# Mutating a minibinder against a PAS domain-containing protein

Target, a PAS domain-containing protein from Flavobacteriaceae: MERIKHYMWRTSPEVAITKFIEKNVAISVSDEVGRIIYANNRFCTIIGSEERELIGVNNSLFKTNMSREPFYKNLWETIEKGNIWKGVLSNKTNKGNLFWLETTIVPLKDDEGNVESFIAMYLDVTKAKIDSKKIEIQNQNTHTLGDTA

Starting binder, 80 residues: MTNEQKLEVLEALYDMLDRGGESAFDYVEVFEYYEDEDGDFKVNQYTYRTSDSGIVELLSLINRLLMKDIQRLKKAIKKQ

Modelled complex:
Amino acid sequence: MERIKHYMWRTSPEVAITKFIEKNVAISVSDEVGRIIYANNRFCTIIGSEERELIGVNNSLFKTNMSREPFYKNLWETIEKGNIWKGVLSNKTNKGNLFWLETTIVPLKDDEGNVESFIAMYLDVTKAKIDSKKIEIQNQNTHTLGDTA
Amino acid sequence: MTNEQKLEVLEALYDMLDRGGESAFDYVEVFEYYEDEDGDFKVNQYTYRTSDSGIVELLSLINRLLMKDIQRLKKAIKKQ
């Protein structure tokens, strides 16, 4: 506790916030068609790829090839109109491990109001999803044992 | 990025962190920047797990500092 407070007071607030975001919030920036143009280290770690492998490639989380599926249709229609989209995205790492990301996508508009890029911010909620499932299974088992009469 | 773009991103980030809380981080890295006795800038890096008792207060502090930046941007936009 005191070590964390000591940190924040020894560093200017603006620098502390910037460094916190850079290190702890996964971020990608994509062009108007969904190709990644920037990915920070936290994003790369979650995906299991290096930034150089991601640049110029369609962001697989946005699933451009599934745009007719209602969930992804809503995602793309929302951000193409210049509106913020919020939701939980999931995929597998390059090693096949499932992950879930609480995601906010902010379209960035040029001076003429056209969408020029998308900044996406992600929080990894994989542990929370797994823990929630474990609790649900335990409650079902308790309920089932109670009904053995 | 324009101030309007920055504001939109920071407000979205504030909302995201406020909703997600500590459960969205397996670990948190904190960087301490300071000037030593010789005038040289130094950095210490610390890593905290989400099970550490201080993480809730750290995230609350981060959100408070974000809100200050948001208000500063709103004032700057009004002066443009």
């Amino acid at each position: 506790m005191e070590r964390i407070k000591h940190y924040m007071w020894r560093t200017s607030p603006e620098v502390a916030i910037t460094k916190f975001i850079e290190k702890n919030v996964a971020i990608s920036v994509s062009d108007e068609v969904g190709r990644i143009i920037y990915a920070n280290n936290r994003f790369c770690t979650i995906i299991g790829s290096e930034e150089r492998e991601l640049i110029g490639v369609n962001n697989s989380l946005f699933k451009t090839n599934m745009s007719r599926e209602p969930f992804y249709k809503n995602l793309w229609e929302t951000i193409e109109k210049g509106n913020i989209w919020k939701g939980v995205l999931s995929n597998k790492t390059n090693k096949g491990n499932l992950f879930w990301l609480e995601t906010t996508i902010v379209p960035l508009k040029d001076d003429e109001g056209n969408v020029e890029s998308f900044i996406a911010m992600y929080l990894d909620v994989t542990k929370a999803k797994i823990d929630s499932k474990k609790i649900e299974i335990q409650n079902q088992n308790t309920h089932t044992l109670g009904d053995t009469a | 990025m324009t101030n309007e773009q920055k504001l939109e991103v920071l407000e979205a980030l504030y909302d995201m962190l406020d909703r997600g809380g500590e459960s969205a981080f397996d670990y948190v890295e904190v960087f301490e920047y300071y000037e030593d006795e010789d005038g040289d800038f130094k950095v210490n890096q610390y890593t905290y797990r989400t099970s550490d008792s201080g993480i809730v207060e750290l995230l609350s502090l981060i959100n408070r500092l974000l809100m200050k930046d948001i208000q500063r941007l709103k004032k700057a936009i009004k002066k443009q």

The binder's first helix lies across the target's strands, around Val106, Met121 and Leu123. Its own strands and second helix meet the target's N-terminal helical region, including Ile4, Ile17 and Phe20. Every structure and outcome here reflects a computer's view of the interface, not an experiment.

## Candidate 1

Binder Leu65 rests against target Pro13 and Ile17. Which way does predicted affinity move with L65D?

Downward. Aspartate only grazes them and the binder shifts, probably because a charge suits this nonpolar patch poorly.

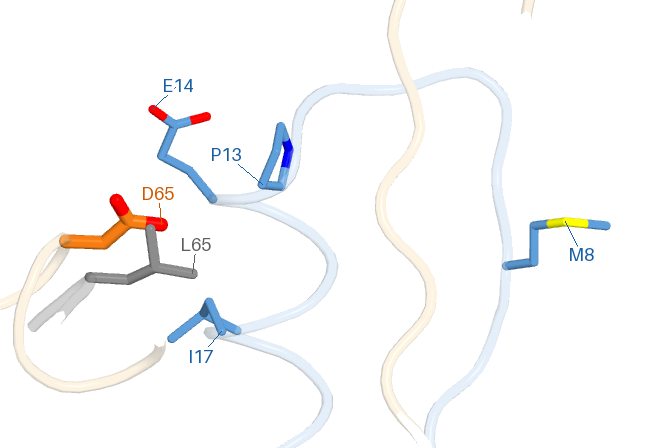
L65D beside target Pro13 and Ile17, with the old side chain gray, the new one orange and target residues blue. Here and below, any dashes link polar atoms that lie close in one sampled model; only those that persist from model to model count as bonds in the text.

## Candidate 2

Binder Gln5 touches target Leu108 and hydrogen-bonds to the Lys109 backbone; binder Glu57 touches target Met1. How does Q5Y/E57D alter the modelled interaction?

It is diminished. Both positions keep their packing partners, but Tyr5 lacks the hydrogen bond, a plausible but unisolated cause.

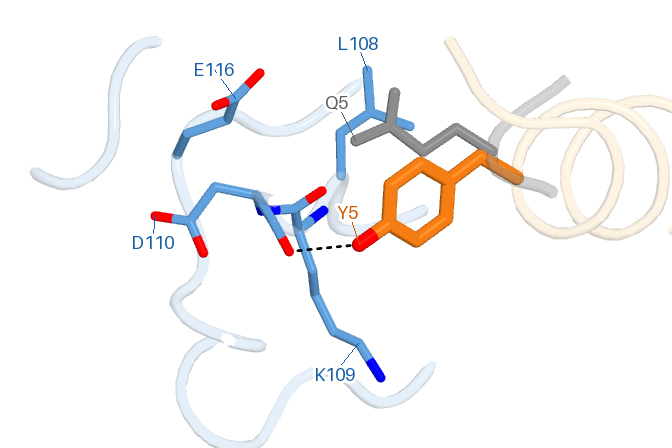
Q5Y beside target Leu108 and Lys109.

## Candidate 3

Binder Gln5 meets target Leu108 and Lys109, Glu32 engages target His6, Tyr7 and Arg10, and Ser53 brushes target Met1. Would Q5N/E32D/S53E likely compromise the hold?

Unlikely; it is predicted to tighten, making this the best design so far. Asn5 preserves both contacts, Asp32 loses the Arg10 salt bridge, and Glu53 has no lasting partner. These contacts do not explain the gain.

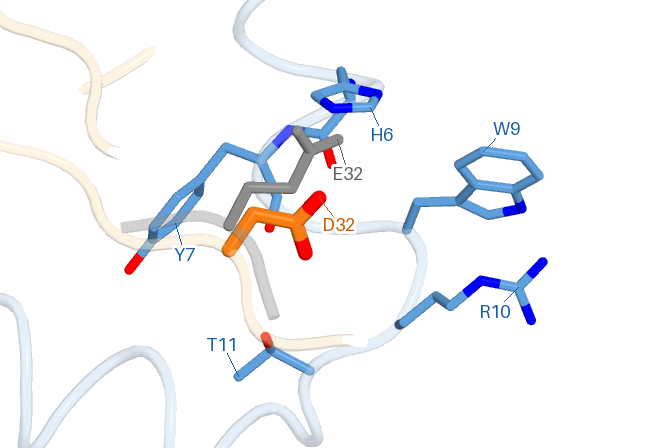
E32D near target His6, Tyr7 and Arg10.

## Candidate 4

Binder Asn44 has no stable target contact, while Tyr46 now touches target His6. Is N44R/Y46N predicted to bind less well than the best design so far?

Yes, less well. Neither new residue engages the target, so lost aromatic packing may contribute.

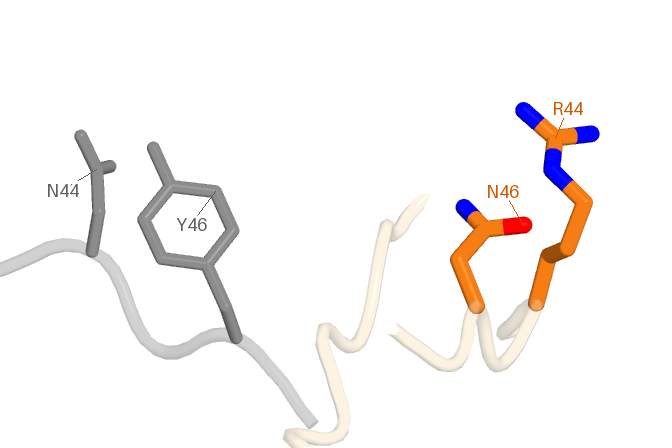
N44R/Y46N, with the old binder overlaid on the new pose.

## Candidate 5

Binder Met16 lies against target Thr104, Met121 and Leu123; Val30 touches target Tyr7, which Asp32 skims. Does M16K/V30P/D32E reduce the predicted hold?

Yes, greatly. Lys16 hydrogen-bonds to target Glu102 and Thr104, but positions 30 and 32 disengage and the binder shifts. Proline in a strand and a charge beside nonpolar residues are both suspects.

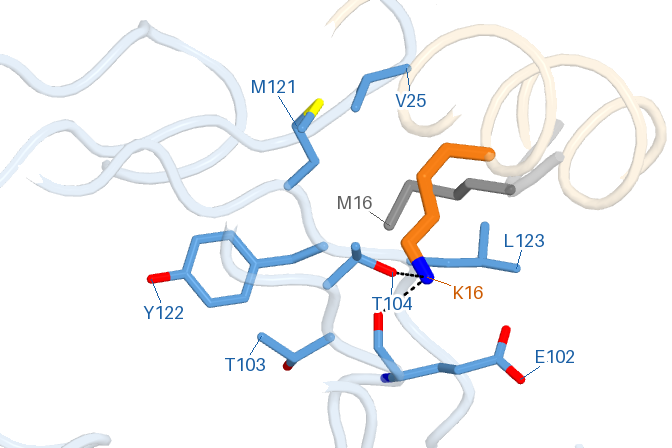
M16K among target Glu102, Thr104, Met121 and Leu123.

## Candidate 6

Binder Asp32 only skims target His6, Tyr7 and Arg10. Where does computed affinity go with D32Y?

Sharply downward, and the binder can no longer be placed reliably. Asp32's faint contacts do not account for such sensitivity.

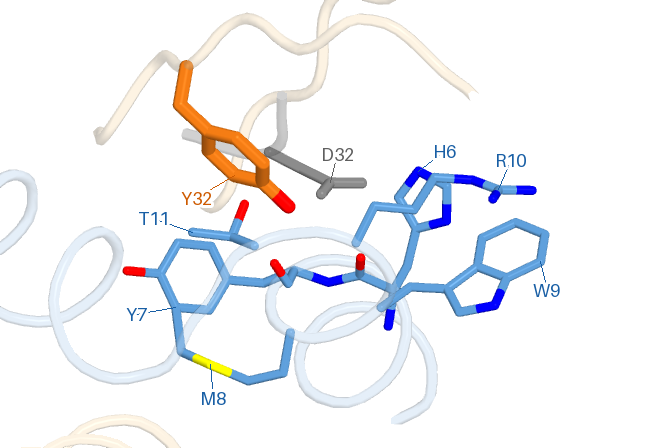
D32Y overlaid on the earlier pose, near target His6, Tyr7 and Arg10.

## Candidate 7

Binder Val30 touches target Tyr7. What does V30P alone do to the predicted interaction?

It weakens it. Pro30 loses contact, the pose moves, and binder Glu29 loses its backbone hydrogen bond to target Asn24. Proline, rigid and lacking an amide hydrogen, probably distorts the strand.

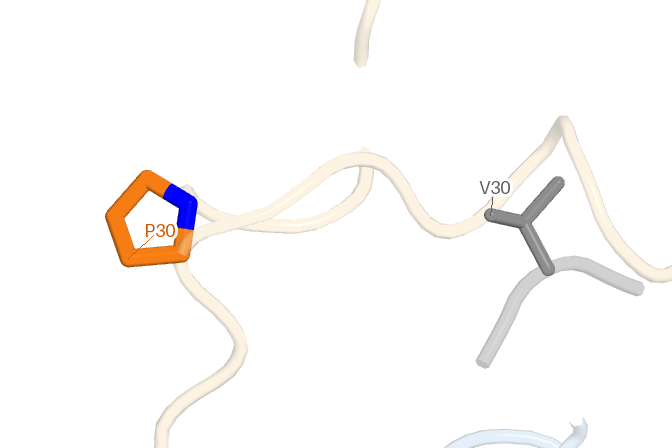
V30P, with the old binder overlaid on the new pose.

## Candidate 8

Binder Glu29's backbone bonds to target Asn24, while Asp32 and Tyr48 graze the target's N-terminal region. Would E29R/D32A/Y48F likely compromise the hold?

Yes, severely, by prediction. No reliable arrangement emerges, as with D32Y, which casts suspicion on losing Asp32 without clearing the other mutations.

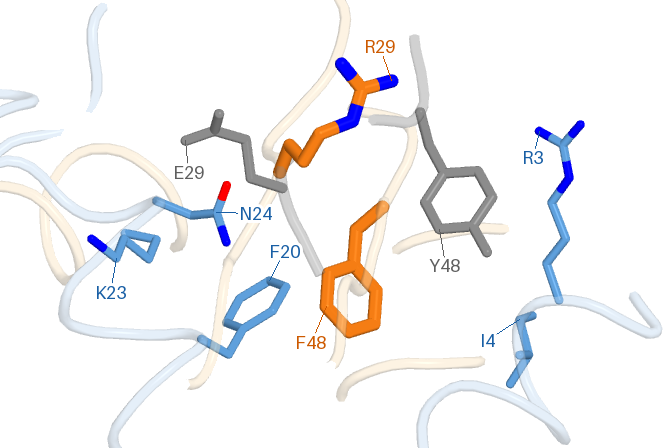
E29R/Y48F overlaid on the earlier pose, near target Arg3, Ile4, Lys23 and Asn24.

## Candidate 9

Binder Val30 meets target Tyr7, and Asn44 has no regular partner. Is V30W/N44T expected to bind less well?

No, about as well, so neither mutation is kept. Trp30 reaches target Ile4 instead and Thr44 stays free, suggesting an even trade of nonpolar contacts.

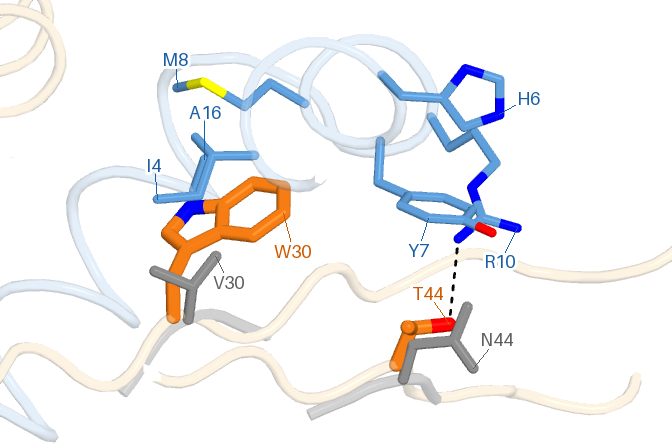
V30W/N44T with target Ile4 and Tyr7.

## Candidate 10

Binder Leu58, in the second helix, sits against target Ile4. Does L58Y loosen the modelled hold?

No, it becomes firmer, and L58Y is carried forward. Tyr58 meets target Phe20, and pairing aromatic rings plausibly covers this surface better.

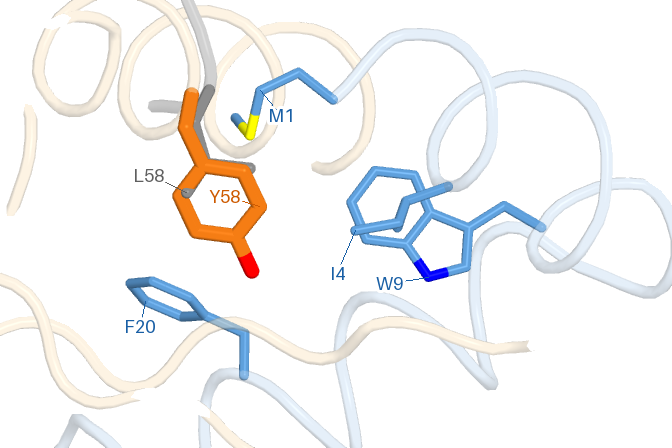
L58Y with target Ile4 and Phe20.

## Candidate 11

Binder Ala12 lightly brushes target Thr104, Val106 and Met121. Which way does predicted affinity move with A12G?

It stays about level, and alanine remains. Gly12 still skims Thr104 and Met121, so the methyl group apparently adds little.

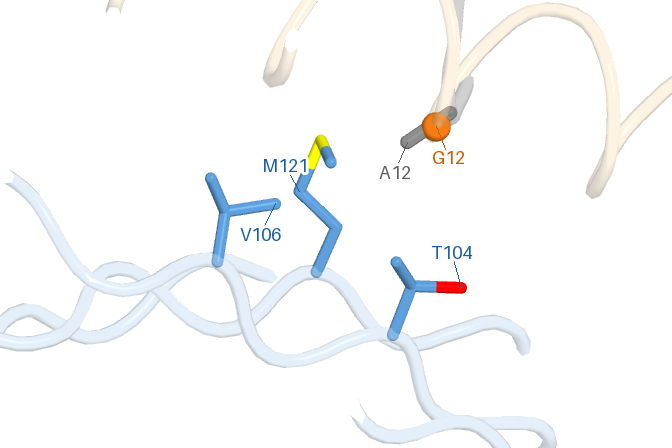
A12G opposite target Thr104, Val106 and Met121.

## Candidate 12

Binder Ile62 leans on target Phe20. How does I62F alter the computed interaction?

Hardly at all, so isoleucine stays. Phe62 adds target Ile17, but contacts lost along the binder's first helix may offset that.

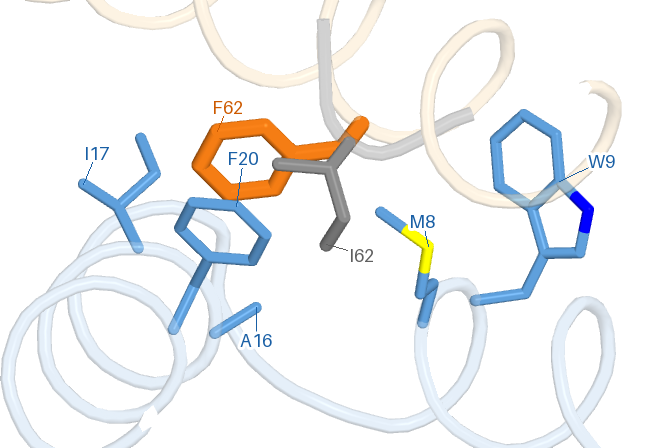
I62F beside target Ile17 and Phe20.

## Candidate 13

Binder Ala12 grazes the target's strands, and Val30 now just reaches target Ile4. Would A12G/V30F likely compromise the hold?

Unlikely; the predicted hold is similar, and the pair is dropped. Gly12 remains marginal while Phe30 settles against Ile4, again suggesting that bulk at position 30 is tolerated but unrewarded.

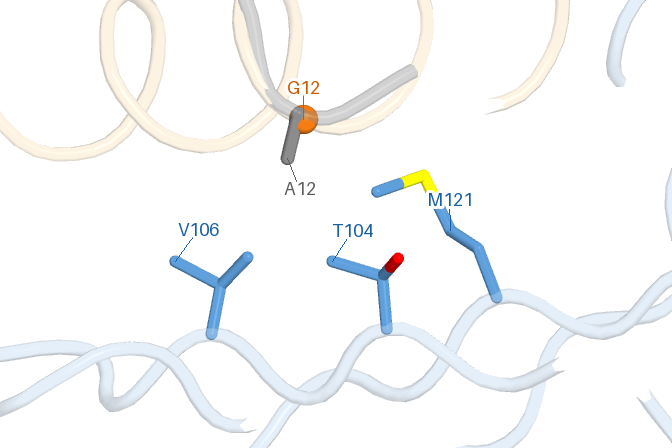
A12G near target Thr104, Val106 and Met121.

## Candidate 14

Binder Asp32 now forms a salt bridge with target Arg3, and Leu65 touches target Ile17. Is D32M/L65I predicted to bind less well?

Yes, less well. Met32 meets target Tyr7, and Ile65 covers target Pro13 and Ile17. Losing aspartate may matter, as may isoleucine's lower helix preference.

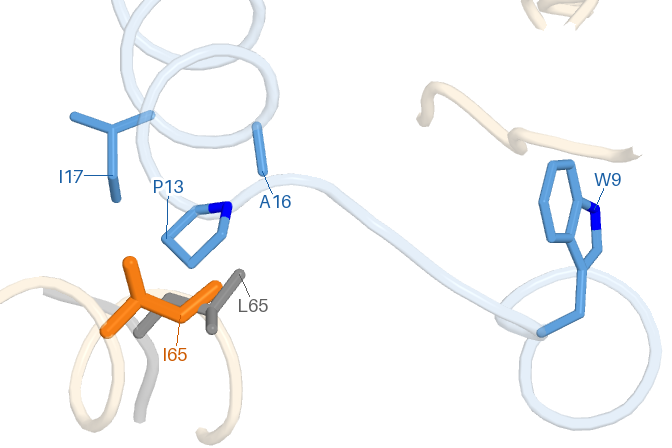
L65I beside target Pro13 and Ile17.

## Candidate 15

Binder Ala24 skims target Leu123 and Asp124, Val28 skims target Phe20 and Asn24, and Tyr34 is unengaged. Does A24F/V28L/Y34L reduce the expected hold?

No, it is essentially unaffected, and none is retained. Phe24 contacts target Leu123 and Val125, Leu28 closes on its neighbors, and Leu34 stays free. Losses along the binder's first helix may cancel the added packing.

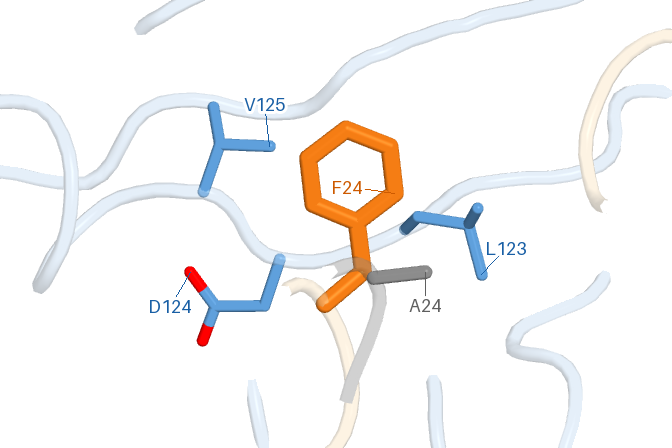
A24F beside target Leu123, Asp124 and Val125.

## Candidate 16

Binder Ala12 and the loop residue Ala24 both graze the target's strands. Where does predicted affinity go with A12G/A24L?

Practically nowhere, so both alanines stay. Gly12 contributes little contact, and Leu24 reaches target Leu123 and Val125, where extra packing again seems to bring little.

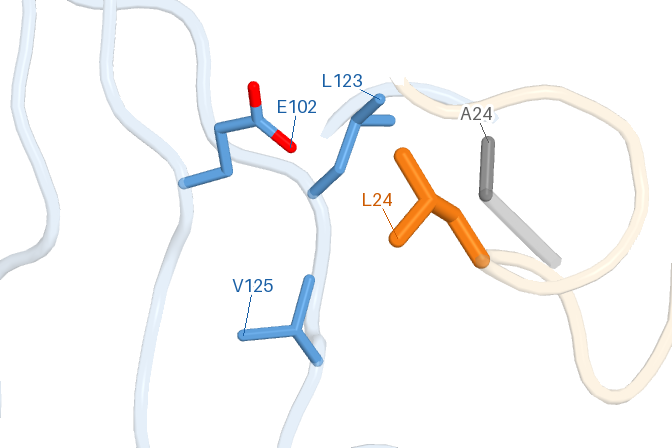
A24L beside target Leu123 and Val125.

## Candidate 17

Binder Ser23 has no lasting partner, and Asp69 sits near the likewise negative target Glu14. How does S23E/D69Y alter the modelled interaction?

It is enhanced, and both mutations are kept. Tyr69 lies against target Pro13, Glu14 and Ile17, while Glu23 stays free. Exchanging repulsion for packing is a likely reason, though neither mutation is tested alone.

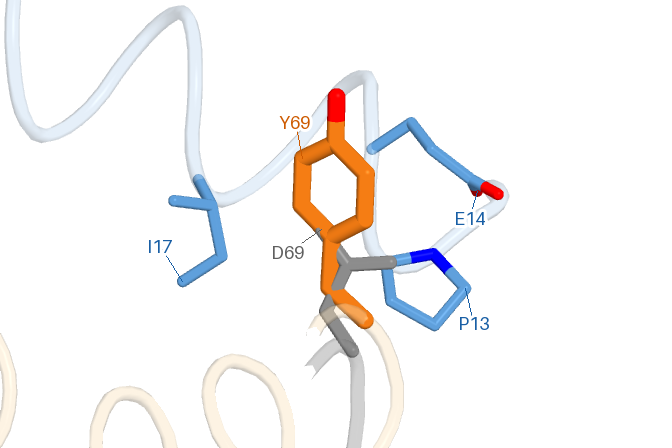
D69Y beside target Pro13, Glu14 and Ile17.

## Candidate 18

Binder Asp15 forms a salt bridge with target Lys86, and Glu57 touches target Met1. Would D15A/E57Q likely compromise the hold?

Unlikely; it is predicted to stay much the same, and the design is left unchanged. The bridge and the Met1 contact both disappear, suggesting that neither is essential.

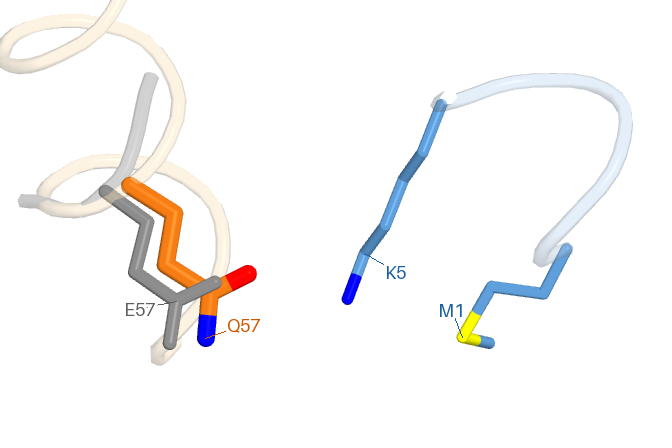
E57Q near target Met1 and Lys5.

## Candidate 19

Binder Asp32 brushes target Arg3, Ile4 and Tyr7, Leu59 meets target Phe20, and Leu66 meets target Ile17. Is D32Q/L59I/L66F predicted to bind less well?

Yes, far less well. Phe66 spans target Ile17 and Phe20, but Gln32 and Ile59 lose contact. Replacing Asp32 or disturbing the second helix's packing could be responsible.

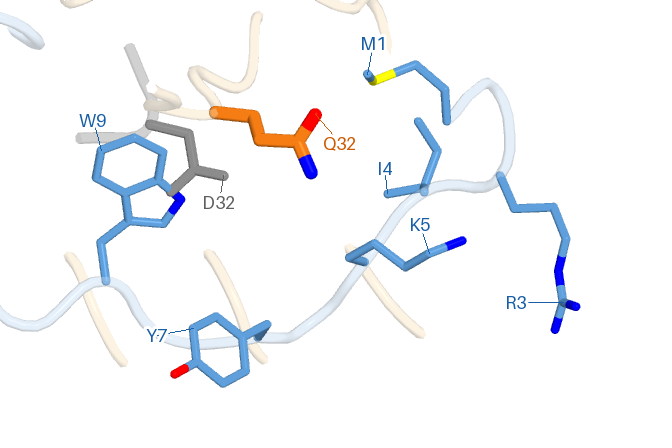
D32Q near target Arg3, Ile4 and Tyr7.

## What does this target want from a binder?

The best design overall is candidate 17, carrying Q5N/S23E/E32D/S53E/L58Y/D69Y. It is predicted to bind far better than the start, with a confidently modelled interface.

Final sequence: MTNENKLEVLEALYDMLDRGGEEAFDYVEVFDYYEDEDGDFKVNQYTYRTSDEGIVEYLSLINRLLMKYIQRLKKAIKKQ

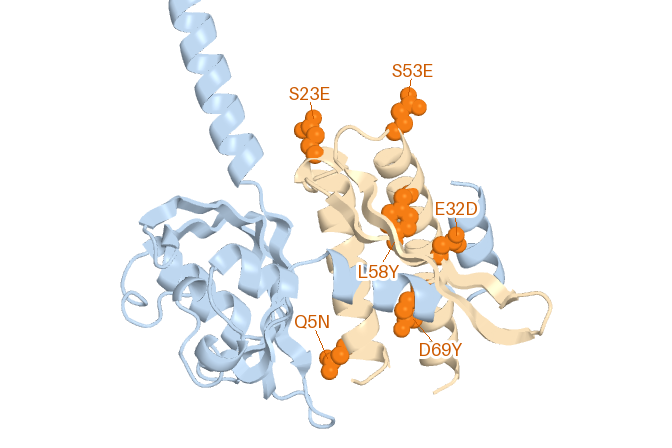
The final complex, with the target pale blue, the binder pale orange and mutated side chains as orange spheres.

The predictions favor a nonpolar face on the binder's second helix: Tyr58, Leu59, Ile62, Leu65, Leu66 and Tyr69 cover target Ile4, Pro13, Ile17 and Phe20. Tyrosine helps by itself at 58, and probably at 69. On the first helix, binder Val9, Leu13 and Met16 cover the area around target Met121, while Asn5 offers an amide to the target's Lys109 backbone.

They also favor an undistorted first binder strand with aspartate at 32. Every candidate replacing that aspartate fares worse, although only D32Y isolates the position. Proline at 30 and aspartate at 65 are best avoided, as, less certainly, is losing Met16 or Tyr46. Extra bulk at binder positions 24, 28, 30 and 62 adds contacts without a clear predicted gain.